# Side-chain swaps in a nanobody against a CoA pyrophosphatase

The starting design was a 125-residue nanobody that sat against a CoA pyrophosphatase from Propionibacteriaceae, at a site made of loops, strands and a helical edge. Every structure and effect described here was predicted, and none comes from a binding measurement.

Target sequence: MSTRFDLLIEGLSDPRLAERVAADRRPQGAPRAAVLLLLSDNDTPDLLFTERSARMRTHAGQISFPGGGFEPQDADAAAAALRETWEEVGLPPTQVAVIGQLPATRLPVSSYDVAPVVGTWSGDDPLVLASPLEVAAIHRWSVRELADPANRITSRHPQGHTGPAWQFGDAFLWGFTAYLTDALLRLGGWWRPWDTNRVVAVPNRFQRDRQPR

Starting nanobody: QVQLVETGGGLVQAGGSLRLSCAASGRTSRIKAMAWFRQAPGTEREFVALINSQGLTNYADSVKGRFVISRDNDKNMAYLQMNSLKSEDTAIYYCGARLSFDFDLSMEPDDVAYWGQGTQVTVSS

Predicted starting complex, target first:
Amino acid sequence: MSTRFDLLIEGLSDPRLAERVAADRRPQGAPRAAVLLLLSDNDTPDLLFTERSARMRTHAGQISFPGGGFEPQDADAAAAALRETWEEVGLPPTQVAVIGQLPATRLPVSSYDVAPVVGTWSGDDPLVLASPLEVAAIHRWSVRELADPANRITSRHPQGHTGPAWQFGDAFLWGFTAYLTDALLRLGGWWRPWDTNRVVAVPNRFQRDRQPR
Amino acid sequence: QVQLVETGGGLVQAGGSLRLSCAASGRTSRIKAMAWFRQAPGTEREFVALINSQGLTNYADSVKGRFVISRDNDKNMAYLQMNSLKSEDTAIYYCGARLSFDFDLSMEPDDVAYWGQGTQVTVSS
């Protein structure tokens, strides 16, 4: 077993984790959905995201972790996250090692409390866009890139909400997904100080009927 | 790979009720949400109601309190109970299915992967 995730695994096992990470997004009930924060277990760890197709008007171009609502066959949150990842990017559950969960997190504009499942994979299995009309791309951004202060920004929604964000070319990582990414960087020991005064407005394509997620 | 068939349309007096049914067949296990849309002559197809795989619902403001969407997952059916019908509810009603999960309970026509053929609802005064 590699040692590169030792701090992350230790942090995910901390009984005080919920008090330290989810203070402003506390769940209101049992989680009804799960997402997978999937790290490649190799010399250049990356985190896997999907990009919603621009053809889909709802959340066009949104960067997200794979995931979705629980279904009756799911034994737990990890099973749901792995099933949705398989459906979205073609990675079989047998190729993923679950190492823990971040605390359940409330999505303020929805009825969902979400379980963020953390897993690892080799990074070498082939990935397939299972529904290219709905998912335009799979993004793999390295932990080094995500932690680099030069890539970090603060997003500002027109309603005044701010949060961590990233801009990678045309891809804009913000909201719920960015919140969890920032938490993962902290827990894994990868977080670096960055200029939080570097503020960028949430792009127009996300502003019509969107809220921070 | 998914077929949707609507039934239950027809002519009804204002103030009356109808129940529409949508039967899904084929590879239905991937359906994450089912929705009803409607289109009156000379208008764009508009959202009416959505129910997702977990039973959560959303409604257009124009039908809230009058229409109820429901589902039977064992039968791969979605239903739209339409009460207190008005002449402006006259339209072709379409069943739609989405294969992607969304935390937001909204759906646009371009989000729909499979459409039914539509069923006519006509509300007379």

Numbering runs sequentially along each chain, without an antibody scheme. In CDR1, K32 formed salt bridges with target E71, E84 and E87, despite the nearby positive charge of target R83. CDR2 gathered N52, Q54 and L56 around target Y112. CDR3 laid F101 and F103 against glycines and hydrophobic residues, while its acidic side chains faced the target's basic stretch from R52 to H59. This design was the first baseline, the running best against which a variant was compared.

## S100L

In CDR3, S100 rested against target E134. With leucine there, the variant ranked lower. L100 reached target S131 and made a backbone hydrogen bond to E134, but the nanobody shifted, and its F101 left target G68 and G69 for R52 and M56. The extra bulk probably displaced a well-seated neighbor.

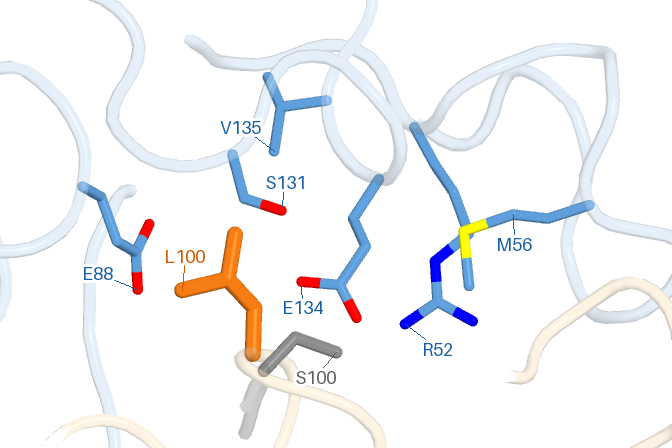
S100L, with the old side chain in gray, the new one in orange, and target residues including S131 and E134 in blue. Throughout, dashed lines are the polar contacts of just the one model drawn; the text follows the consensus of the predictions, so the two can differ.

## D102E

The nanobody's D102 made a salt bridge with target R52 and a hydrogen bond to H59. Lengthening it to glutamate was computed to be unfavorable. In an altered pose, E102 lay against target G68 and bonded to the G69 backbone, close to the like charge of E84. Keeping the charge was apparently not enough when the reach changed.

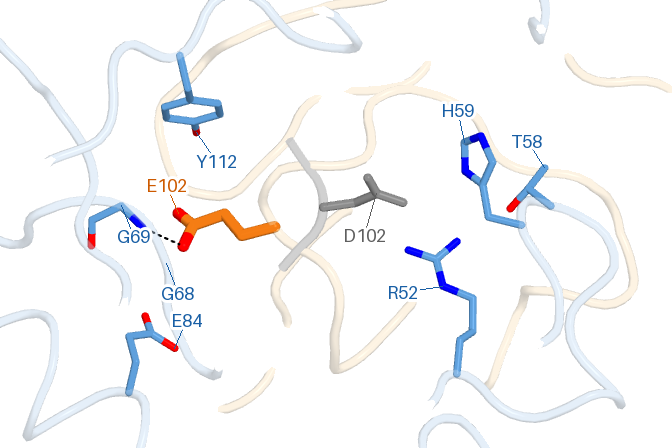
D102E among target R52, H59, G68, G69 and E84.

## S53T

S53 in CDR2 only grazed target E71. The threonine variant ranked about level with the baseline and was not kept. Its contact was just as marginal, suggesting that the added methyl group had little to engage.

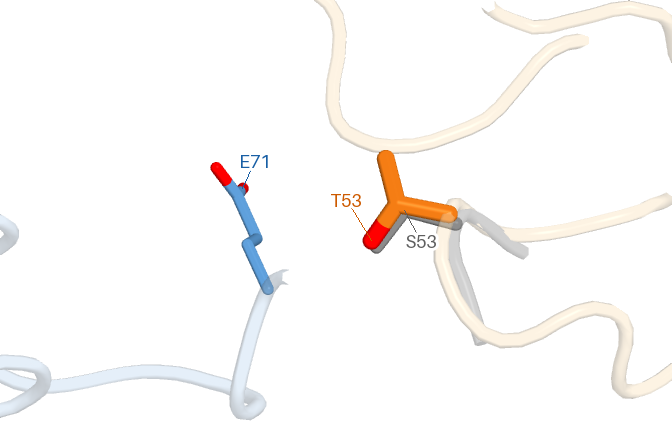
S53T beside target E71.

## Q54K

The nanobody's Q54 hydrogen-bonded to the backbone of target R32 and F70 and to Y112, while lying against G69 and Y112. The lysine variant was expected to be a far weaker binder. It could not be placed reliably on the target. An amide both donates and accepts hydrogen bonds, a role that a charged amine probably could not fill.

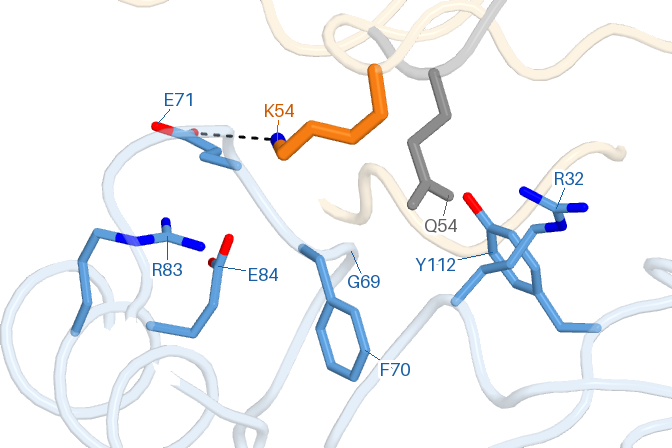
Q54K with target R32, G69, F70 and Y112.

## R98K

R98 in CDR3 sat near another positive side chain, target R52. Swapping it for lysine was computed to be roughly neutral, so the baseline stood. K98 had no persistent partner, and the nanobody's Q54 gained a backbone hydrogen bond to target R32. Any relief from repulsion seems to have mattered little.

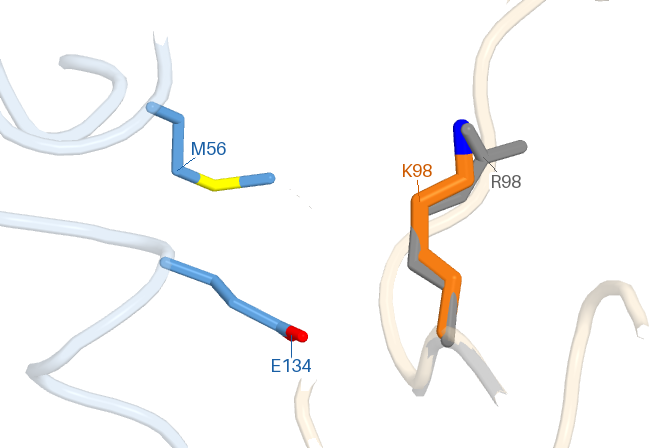
R98K with target M56 and E134.

## D104H

Histidine replaced the nanobody's D104, which had hydrogen-bonded to target H59. The ranking hardly moved, and aspartate stayed. H104 packed against H59 instead, while the nanobody's D111 picked up a salt bridge with target R52, perhaps making an even trade.

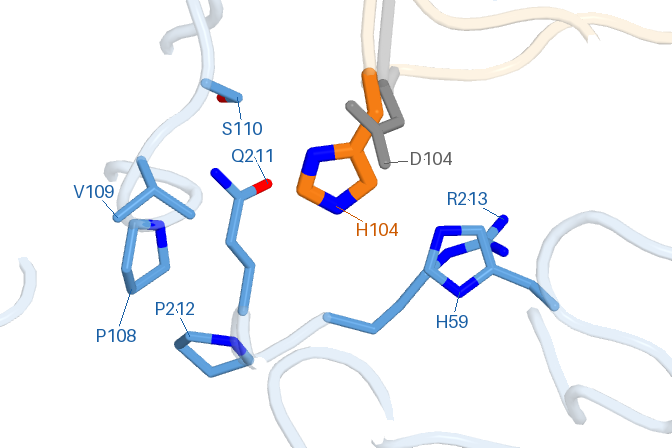
D104H near target H59, P108, V109 and S110.

## D110N

D110 in CDR3 brushed target R55 and R57. With asparagine, the design was expected to bind about as well as before, and the swap was not adopted. N110 hydrogen-bonded to the R55 backbone, but such a bond may do little more than replace one to water.

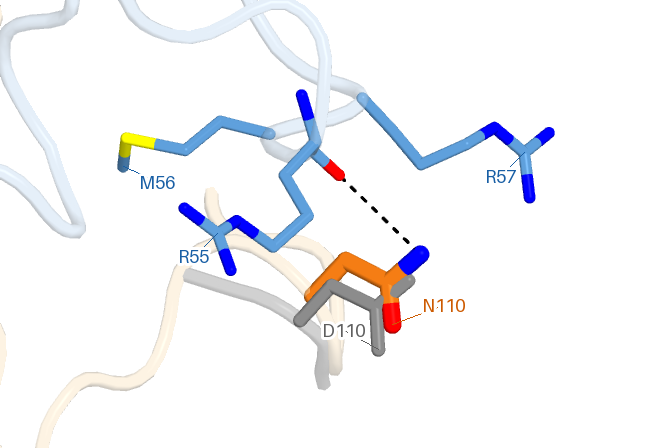
D110N alongside target R55, M56 and R57.

## F101Y

The ring of the nanobody's F101 lay on target G68, G69 and Y112. Adding a hydroxyl to make tyrosine was computed to be highly unfavorable, and no dependable pose emerged. Glycines let a ring approach the backbone closely, so there may have been no room for an extra polar group.

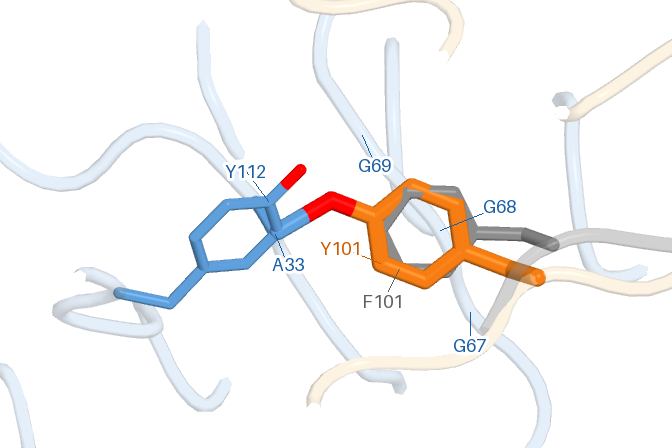
F101Y with target G67, G68, G69 and Y112.

## F101L

Leucine was next substituted for the same ring over target G68, G69 and Y112. This variant ranked far lower than the baseline, and its placement was uncertain. Hydrophobicity alone seemed insufficient, since a branched side chain lacks the flat face of phenylalanine.

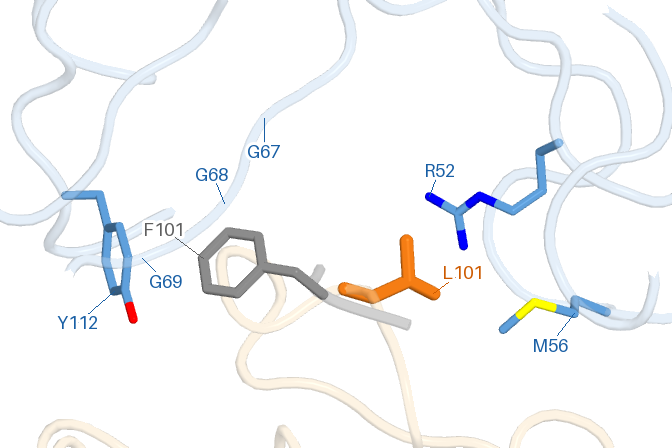
F101L with target R52, M56, G68, G69 and Y112.

## L56F

L56 in CDR2 leaned on target R32 and Y112. The phenylalanine variant was expected to be a weaker binder. F56 kept those partners and added target S111, so the contacts do not explain the decline.

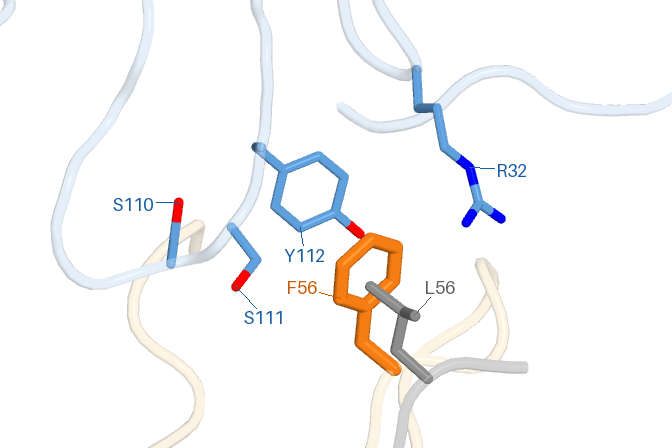
L56F next to target R32, S111 and Y112.

## Q54F

Phenylalanine took the place of the nanobody's Q54, the hydrogen-bonding partner of target R32, F70 and Y112. The swap was computed to be strongly unfavorable and left no trustworthy pose. A bulky ring presumably could not satisfy the backbone groups that the amide had engaged.

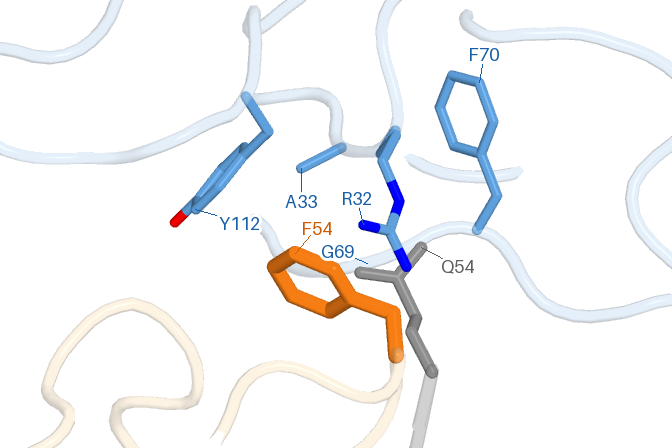
Q54F among target R32, A33, G69, F70 and Y112.

## Q54V

Valine put a smaller side chain where Q54 had reached target R32, G69, F70 and Y112. The variant ranked far below the baseline, again without a well-defined pose. Together with lysine and phenylalanine, it suggested that this position needed the amide of glutamine, and possibly its length.

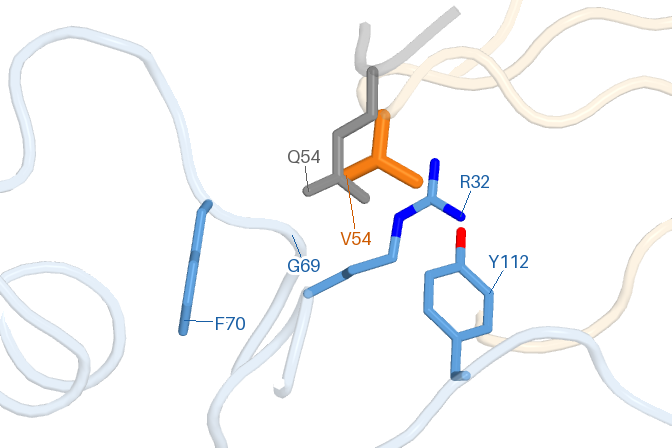
Q54V with target R32, G69, F70 and Y112.

## F103L

F103 in CDR3 nestled among target A33, V35, L107, Y112 and V114. Trimmed to leucine, it gave a design expected to be a much weaker binder. The variant's position on the target was unresolved, but leucine was plausibly too small to fill this hydrophobic patch.

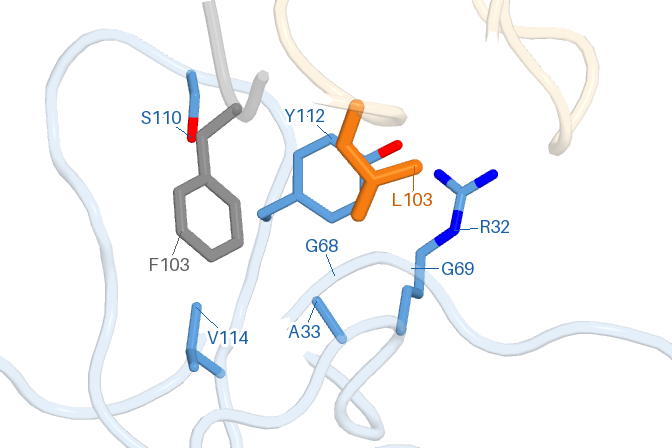
F103L laid onto the earlier design's pose, with target A33, Y112 and V114.

## D110F

The nanobody's D110, at the fringe of target R55 and R57, was changed to phenylalanine. This variant ranked higher and became the baseline.

F110 packed against target R55. As the pose adjusted, the nanobody's F103 gained a backbone hydrogen bond to target S110, while its E108 and D111 lost contacts with target R57, and D111 also left M56. Since asparagine had made little difference, the benefit probably came from the ring's broad surface against the arginine rather than from removing the charge.

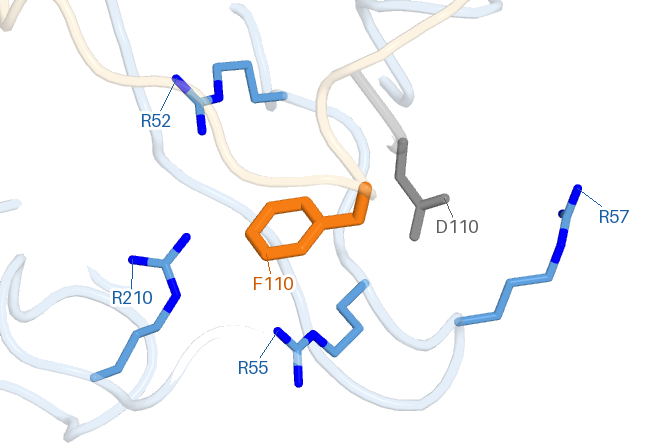
D110F with target R52, R55, R57 and R210.

## F101Q

On the D110F baseline, glutamine replaced F101, the ring covering target G68, G69 and Y112. The change was computed to be very unfavorable, and no convincing pose was found. With tyrosine and leucine also faring poorly, the site appeared to want a side chain that was both flat and nonpolar.

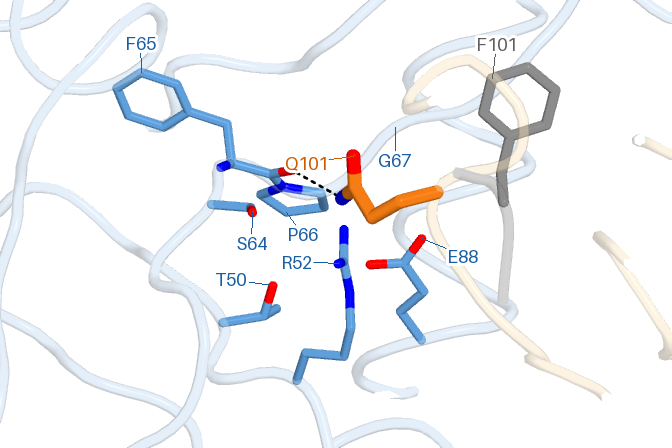
F101Q with target R52, F65, P66 and G67.

## D111Q

In the D110F baseline, the nanobody's D111 formed a salt bridge with target R52. The glutamine variant was expected to be a far stronger binder, and it was carried forward.

Q111 settled against target M56 and E134, and the pose moved again. Target R52 now paired with the nanobody's D104, while the nanobody's R98 exchanged its proximity to R52 for a salt bridge with target E134. The backbone bond from F103 to target S110 was lost. Giving up a salt bridge seems to have let the surrounding charges find better partners.

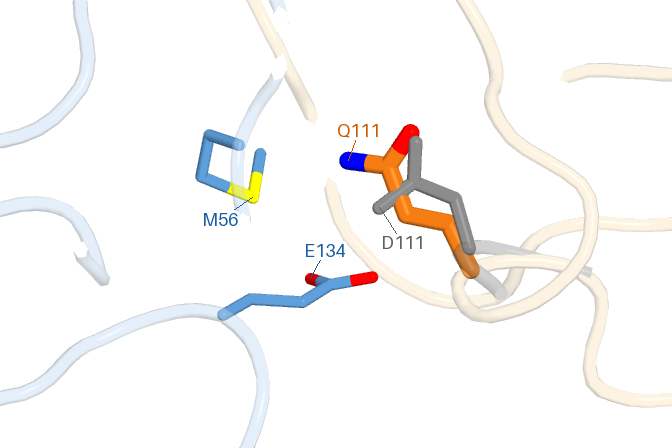
D111Q with target M56 and E134, the old binder laid onto the new pose.

## E108R

With D110F and D111Q in place, E108 in CDR3 lay against target R57 and formed a salt bridge with it. Reversing the charge with arginine ranked far lower, and glutamate was retained. R108 found no lasting contact, the pose shifted, and the nanobody's D104 lost its hold on target R52 and T58. Repulsion from R57 likely unsettled this part of the loop.

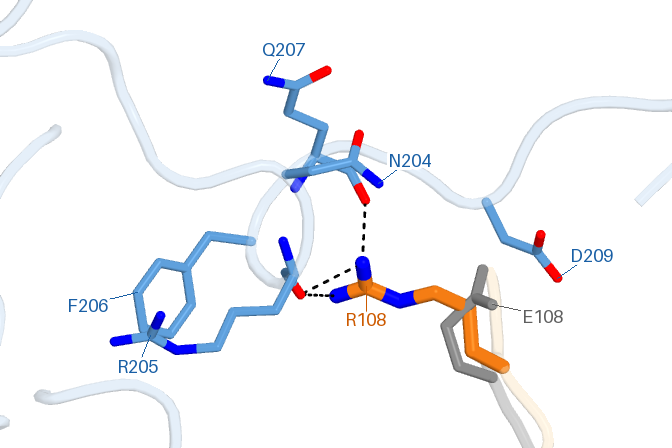
E108R with target N204, R205, F206, Q207 and D209, the old binder laid onto the new pose.

## The final design: D110F and D111Q

The best design carried D110F and D111Q. It ranked far higher than the start, and its interface was predicted with confidence.

Final nanobody: QVQLVETGGGLVQAGGSLRLSCAASGRTSRIKAMAWFRQAPGTEREFVALINSQGLTNYADSVKGRFVISRDNDKNMAYLQMNSLKSEDTAIYYCGARLSFDFDLSMEPFQVAYWGQGTQVTVSS

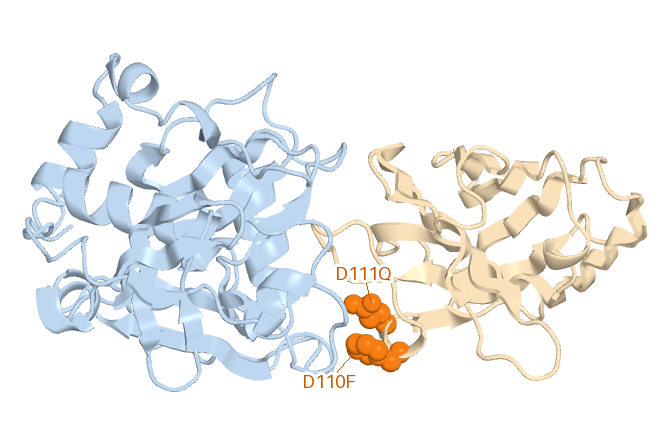
The final complex, with the target in pale blue, the nanobody in pale orange, and the D110F and D111Q side chains as orange spheres.

## What this target wants from a binder

The predictions favored a closely fitted core around target Y112: glutamine at binder position 54 to hydrogen-bond with the target backbone, phenylalanine at 101 over G68 and G69, and phenylalanine at 103 in the hydrophobic patch. Every replacement tried at these positions was strongly disfavored. The nanobody's R30 and K32 met target glutamates and its N52 bonded to Y112, although none of these was varied.

Along the target's basic stretch, the favored design had aspartates at binder positions 102 and 104 facing R52 and glutamate at 108 facing R57, though 104 had tolerated histidine in the starting design. Acidic residues were not preferred throughout. The gains came from phenylalanine at 110, which ended against target R55, M56 and L133, and neutral glutamine at 111, which accompanied the pairing of binder R98 with target E134.

The predictions argued against bulkier side chains at binder positions 56 and 100, a longer acid at 102, and a positive charge at 108. They favored preserving the core and improving the fit at its edge.